Side-chain replacements in a minibinder against NifW

A binder for this site on NifW, the nitrogenase-stabilizing/protective protein of Gammaproteobacteria, faced a problem of mixed chemistry. On the largely helical surface, leucine, methionine and phenylalanine side chains lay among acidic, basic and other polar groups. Covering nonpolar surface is generally favorable, but taking water away from a charge is costly unless the charge gains a partner.

Target sequence: MSFEEEMEDLESAEDFLQYFQLDYVPSVVHVNRLHILQRFHDYLQKAADEMPEHEPAKRAIYSKLLMRAYQDFVESDAQTEKVFKVFAMGELSQTAFVSLSDIKT

Starting sequence of the 86-residue minibinder: SSYTREEVIEIVLDWLVEKKGLNEDEKEVAKKQILLYALDPLFYWINKAARQKNEDVRRVMLKVIRAYILVFYEAYIKPEIDIFNN

All structures and binding effects described here were computed, not measured. Each round tested one replacement in the parent sequence, meaning the best design up to that point.

Round 1. The binder was changed from V to N at position 57, in helix 3, where the valine had rested against target L44, A48 and M51. In the presence of this replacement, predicted binding appeared greatly diminished. No reliable arrangement of the complex emerged. The likely difficulty was placing a polar amide among three nonpolar side chains.

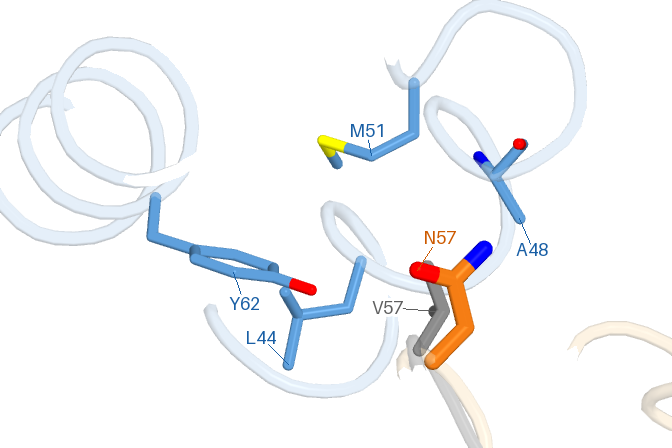
V to N at binder position 57, with the old side chain in gray, the new one in orange, and target L44, A48, M51 and Y62 in blue. Dashes in these pictures mark polar contacts in a single prediction; the discussion ignores those that don't recur across predictions.

Round 2. K to Y at position 19, in binder helix 1, replaced a lysine that formed a salt bridge with target E11. Note: this replacement was expected to weaken the complex severely. The variant could not be placed on the target with confidence. Tyrosine carries no positive charge, so losing the ion pair was a plausible cause.

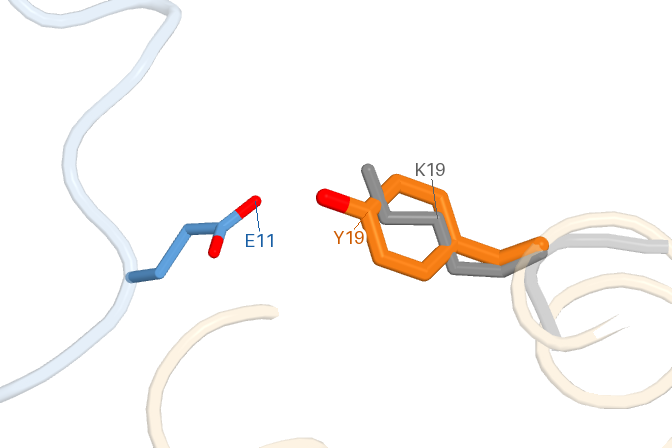
K to Y at binder position 19, beside target E11.

Round 3. D to N at position 56 neutralized a helix 3 aspartate that paired with target K58 but also lay against the like-charged target E4. Compared with the parent sequence for predicted binding, the variant was at a disadvantage. The asparagine still touched E4, but the salt bridge was gone, suggesting that attraction to K58 had outweighed repulsion from E4.

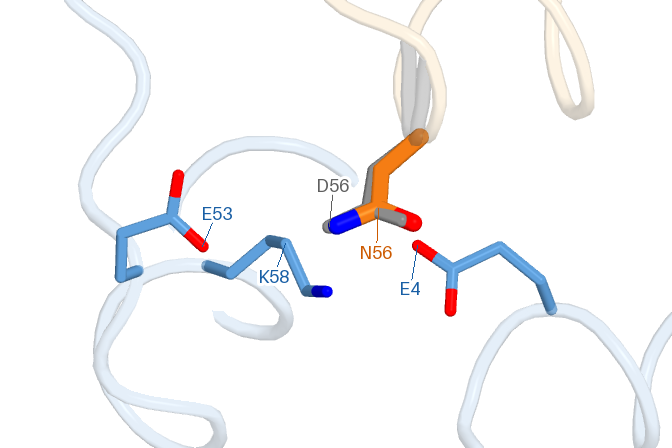
D to N at binder position 56, with target E4, E53 and K58.

Round 4. A to G at position 67 removed a helix 3 methyl group that sat against target E11, F16 and L37. With glycine present, modelled binding appeared sharply reduced, and the binder's placement became uncertain. Glycine probably left a gap at the interface, and its flexibility may also have destabilized the helix.

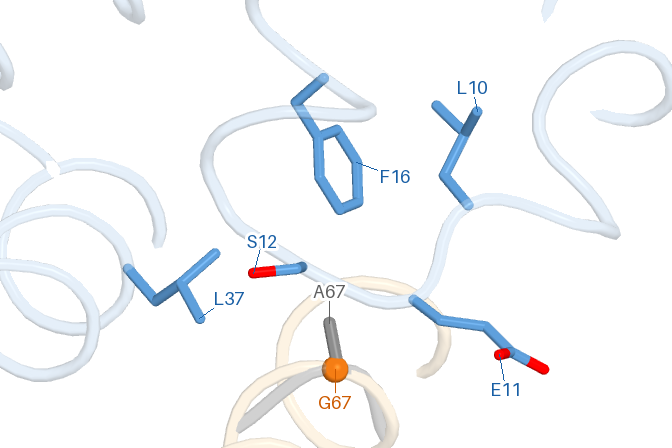
A to G at binder position 67, with target E11, F16 and L37.

Round 5. Y to S at position 68 shortened a helix 3 side chain that lay across target L34, L37 and Q38. This replacement was expected to weaken the complex. Serine only grazed L34 and L37, the binder shifted, and binder A67 lost its contact with target L37. The small polar group was apparently unable to cover the leucines as the ring had.

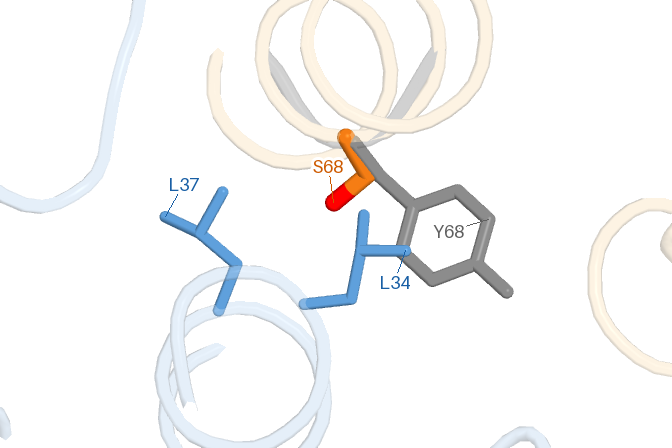
Y to S at binder position 68, with target L34 and L37.

Round 6. V to I at position 64 added one carbon to a helix 3 residue surrounded by target F16, L37, F40 and H41. In the computed binding comparison, the advantage went to the parent sequence. Isoleucine reached the same residues, but the binder moved on the target, which suggested a pocket with little room beyond valine.

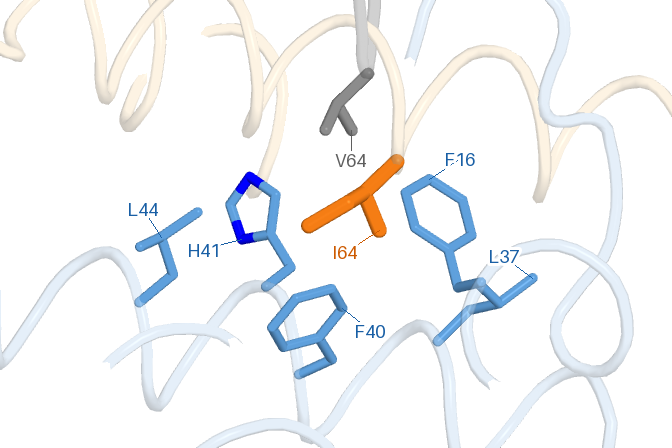
V to I at binder position 64, with target F16, L37, F40 and H41.

Round 7. I to P at position 65 replaced a helix 3 residue that leaned on target H41. In the presence of proline, predicted binding appeared much weaker, and no dependable structure of the complex was obtained. Proline lacks the amide hydrogen used in helical hydrogen bonding, so a distorted helix was the likely cause.

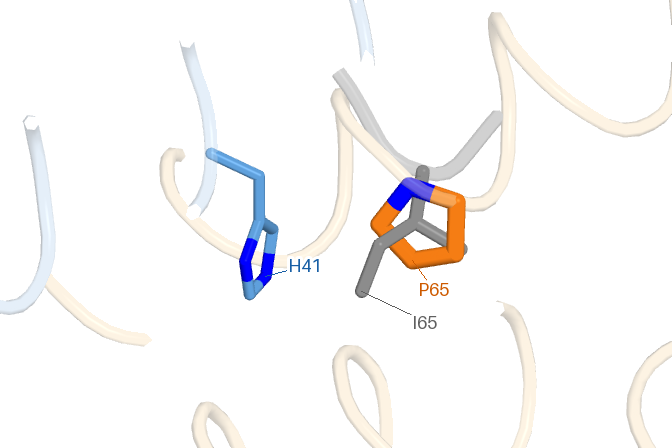
I to P at binder position 65, beside target H41.

Round 8. M to Y at position 61, in helix 3, exchanged a methionine that fitted against target H41, L44 and Q45. Note: tyrosine was expected to weaken the complex greatly. Its contacts could not be assigned with confidence. A broad, rigid ring may have been unable to occupy a space that suited a slender, flexible chain.

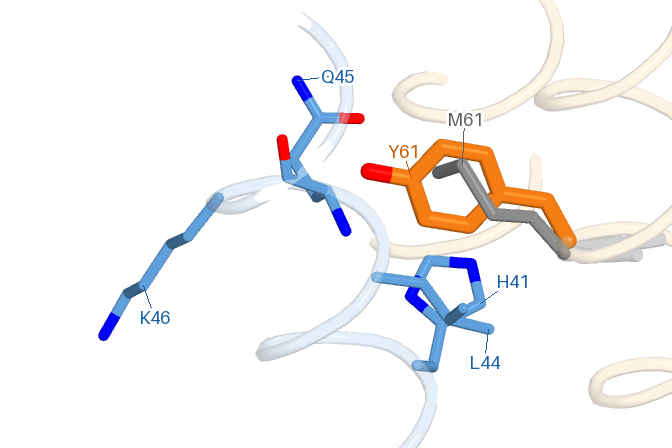
M to Y at binder position 61, with target H41, L44 and Q45.

Round 9. V to N at position 71 altered a helix 3 residue in contact with target S12, R33 and L34. Predicted binding favored the parent sequence by a wide margin. Asparagine kept the S12 contact and made a hydrogen bond to the backbone of target E11, but no longer met R33 or L34. The new bond apparently did not repay the lost nonpolar packing.

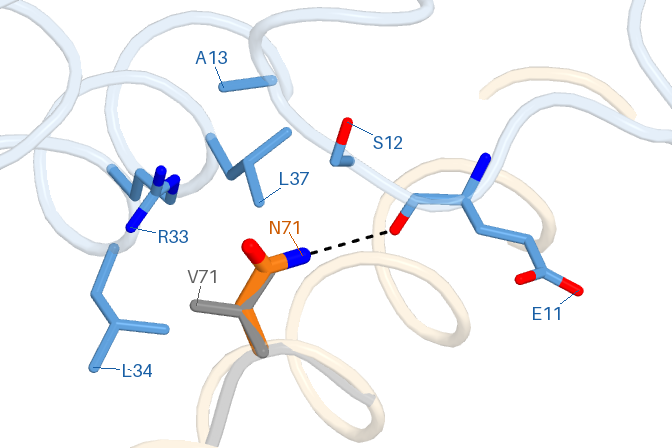
V to N at binder position 71, with target E11, S12, R33 and L34.

Round 10. N to F at position 54 replaced a binder loop residue that was hydrogen-bonded to the backbone of target A48. With phenylalanine present, modelled binding appeared strongly diminished. The ring settled against target A48 and D49, the binder shifted, and binder D56 lost its packing against target E4. The hydrogen bond had probably helped position the binder in a way that added bulk could not.

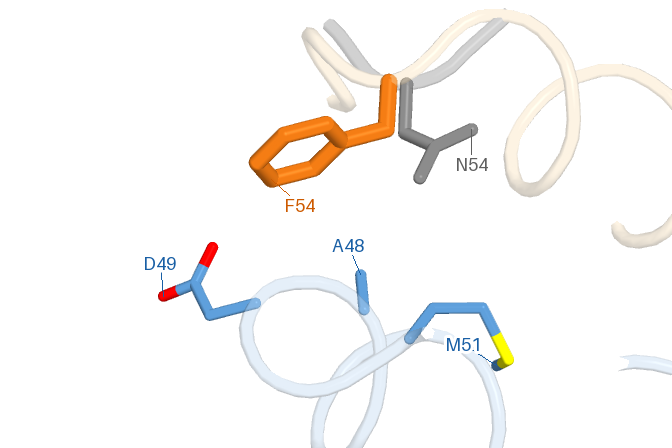
N to F at binder position 54, with target A48, D49 and M51.

Round 11. A to E at position 75 changed a helix 3 alanine that had no consistent contact with the target. This replacement was expected to strengthen the complex. The glutamate formed a salt bridge with target R33, and elsewhere binder R59 came against target E4. The longer, acidic side chain likely helped by reaching a charge that alanine could not engage. The variant became the parent sequence.

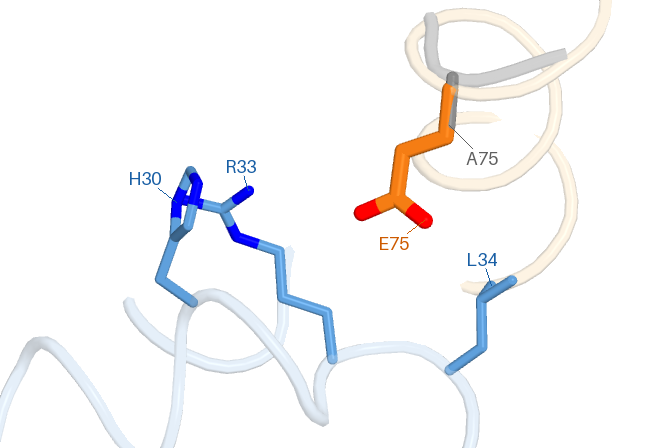
A to E at binder position 75, with target H30, R33 and L34.

Round 12. M to P at position 61 again replaced the methionine lying against target H41, L44 and Q45. In predicted binding, the parent sequence held a large advantage. As with tyrosine, no trustworthy bound arrangement resulted. Both variants probably lost the close fit of methionine, and proline may have disrupted helix 3 as well.

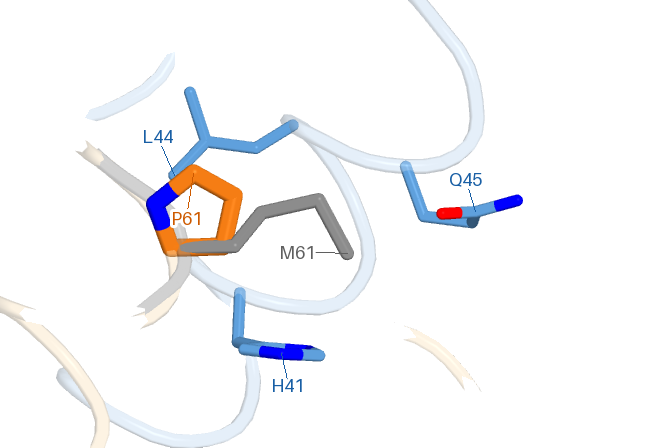
M to P at binder position 61, with target H41, L44 and Q45.

Round 13. W to L at position 45, in helix 2, replaced a tryptophan that touched target Q38 and H41 and, in this parent sequence, hydrogen-bonded to target D42. In the presence of leucine, predicted binding appeared enhanced. Leucine still met Q38 and H41, and its backbone formed a hydrogen bond to H41. Binder Y44 now lay against D42 and hydrogen-bonded to it, while binder K48 gained contact with H41 and binder V64 lost it. The smaller side chain may have let helix 2 sit more snugly. It was carried forward together with E75.

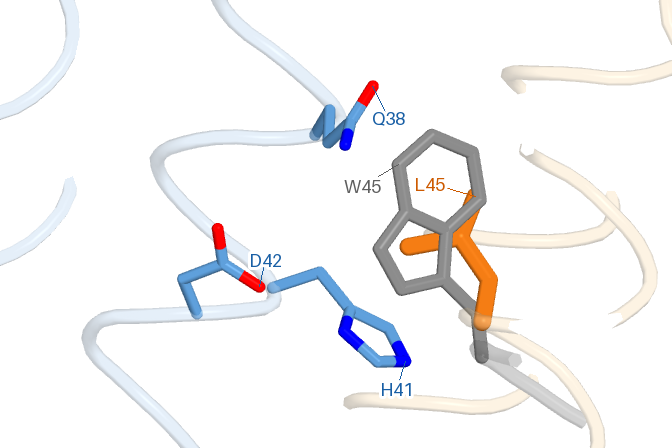
W to L at binder position 45, with target Q38, H41 and D42.

Round 14. K to A at position 63 trimmed a helix 3 lysine that touched target E4 and M7, hydrogen-bonded to the E4 backbone and formed a salt bridge with target E8. Note: this replacement was expected to strengthen the complex. Alanine kept only the M7 contact, but binder R59 took up a salt bridge with E8. Arginine may thus have supplied the charge pairing without the cost of confining a long lysine. A63 joined E75 and L45 in the parent sequence.

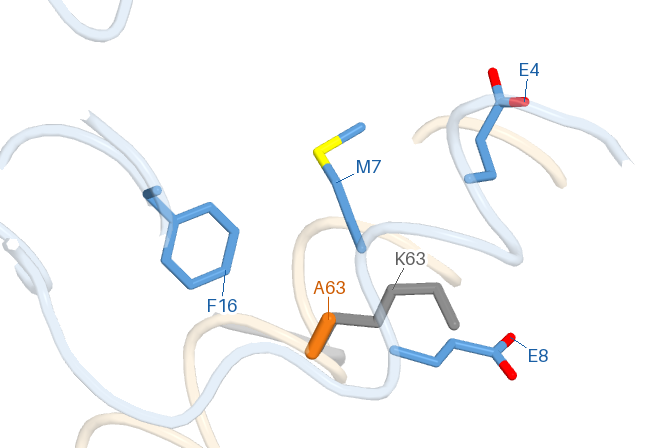
K to A at binder position 63, with target E4, M7 and E8.

Round 15. V to N at position 60 replaced a helix 3 valine nestled among target E4, M7, F40, L44 and Y62. Against the parent sequence, predicted binding was roughly a tie, and valine was retained. Asparagine touched M7 and Y62 and hydrogen-bonded to the latter. Binder R59 lost its salt bridge and packing with target E5, but binder R59 and A63 gained packing with target E8, and binder V64 with target H41. These gains and losses plausibly cancelled.

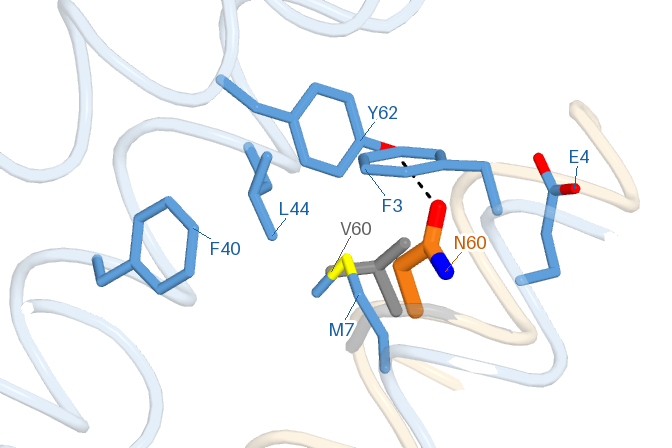
V to N at binder position 60, with target M7, F40, L44 and Y62.

Round 16. Y to F at position 68 removed the hydroxyl from the tyrosine, which now rested on target L34 and L37. With phenylalanine present, modelled binding appeared essentially unaffected, and tyrosine was kept. The new ring contacted target L34 and Q38. Taken with the serine variant, this suggested that the ring mattered more than the hydroxyl.

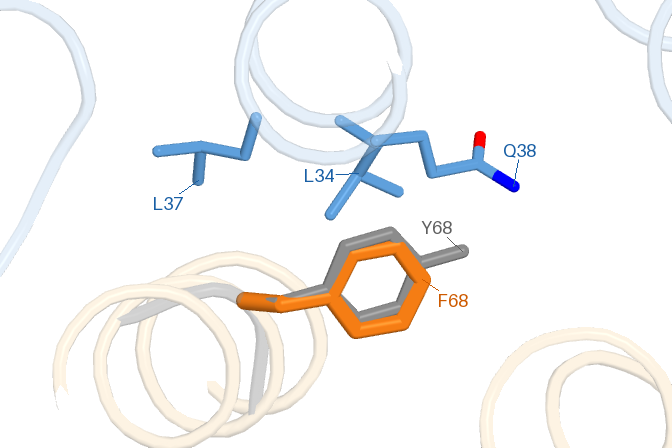
Y to F at binder position 68, with target L34, L37 and Q38.

Round 17. A to T at position 49 enlarged a helix 2 residue that only brushed target H41. This replacement was expected to leave the strength of the complex about unchanged, and it was not adopted. Threonine made a hydrogen bond to H41, which perhaps only repaid the cost of separating both groups from water.

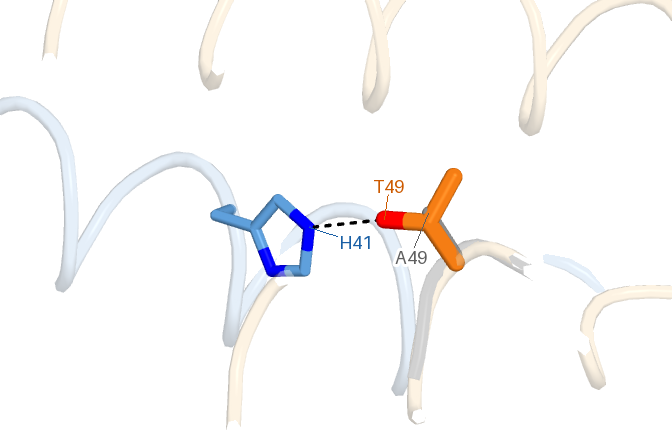
A to T at binder position 49, beside target H41.

Round 18. R to K at position 66 preserved the charge of a helix 3 residue in marginal contact with target E8. The computed binding comparison was about even, so arginine stayed. Lysine made no persistent contact with the target, although binder R59 and A63 gained packing against E8. Position 66 probably contributed little directly with either side chain.

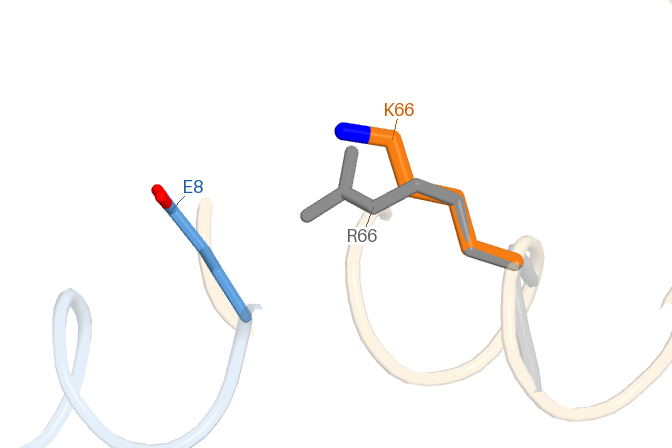
R to K at binder position 66, beside target E8.

Round 19. I to Q at position 65 put a polar side chain in place of the isoleucine against target H41. In its presence, predicted binding appeared largely unaffected, and isoleucine was retained. Glutamine scarcely reached H41. Binder V64 gained contact with H41 and binder Y76 with target L34, while binder V60 lost target F40. Because glutamine suits helices, this tolerance supported the inference that proline had acted through the backbone.

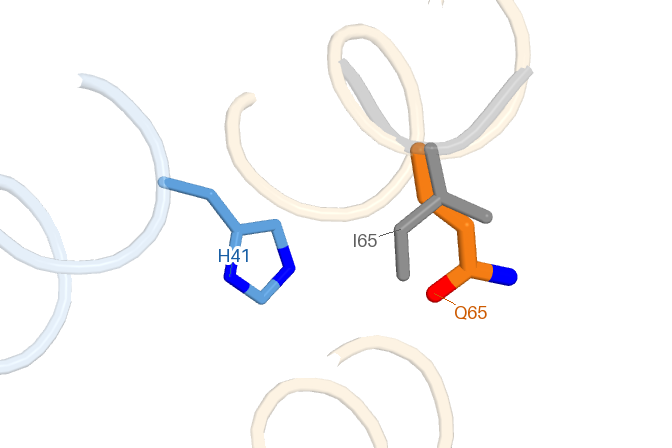
I to Q at binder position 65, beside target H41.

The best design overall was the variant from round 14, which combined A to E at position 75, W to L at position 45 and K to A at position 63. Its predicted binding was far better than that of the starting sequence, and its interface was modelled with confidence.

Final sequence: SSYTREEVIEIVLDWLVEKKGLNEDEKEVAKKQILLYALDPLFYLINKAARQKNEDVRRVMLAVIRAYILVFYEEYIKPEIDIFNN

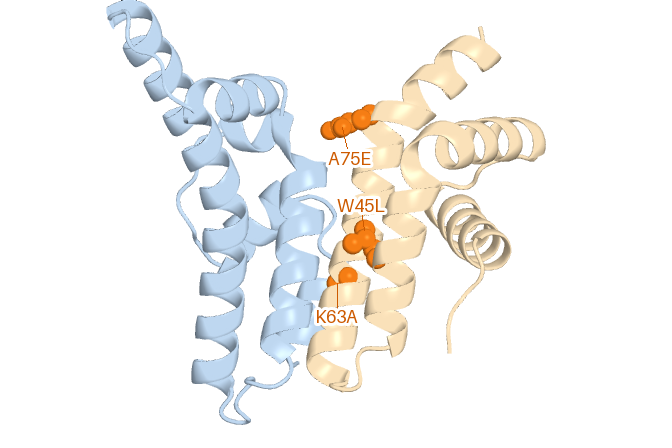
The whole final complex, with the target in pale blue, the binder in pale orange and the side chains that differ from the start as orange spheres.

The predictions favored an interface carried by binder helix 3, with nonpolar side chains matched in size to the target. Binder V57 and M61 met the surface around target L44, binder V64 and A67 the surface around target L37, and binder V71 and an aromatic ring at position 68 covered target L34. Smaller residues were preferred at two places: leucine at binder position 45, against target Q38 and H41, and alanine at position 63, against target M7.

Around that core, the favored design paired binder K19 with target E11, binder D56 with target K58, binder E75 with target R33, and binder R59, which was never itself varied, with target E5 and E8. Binder N54 supplied a hydrogen bond to the target backbone. The predictions disfavored proline or glycine at the helix 3 positions tested, extra bulk at 61 or 64, asparagine at 57 or 71, serine at 68, and loss of the polar pairings at 19, 54 or 56. Polar side chains were tolerated at binder positions 49, 60 and 65, but a new hydrogen bond alone was no assurance of stronger predicted binding.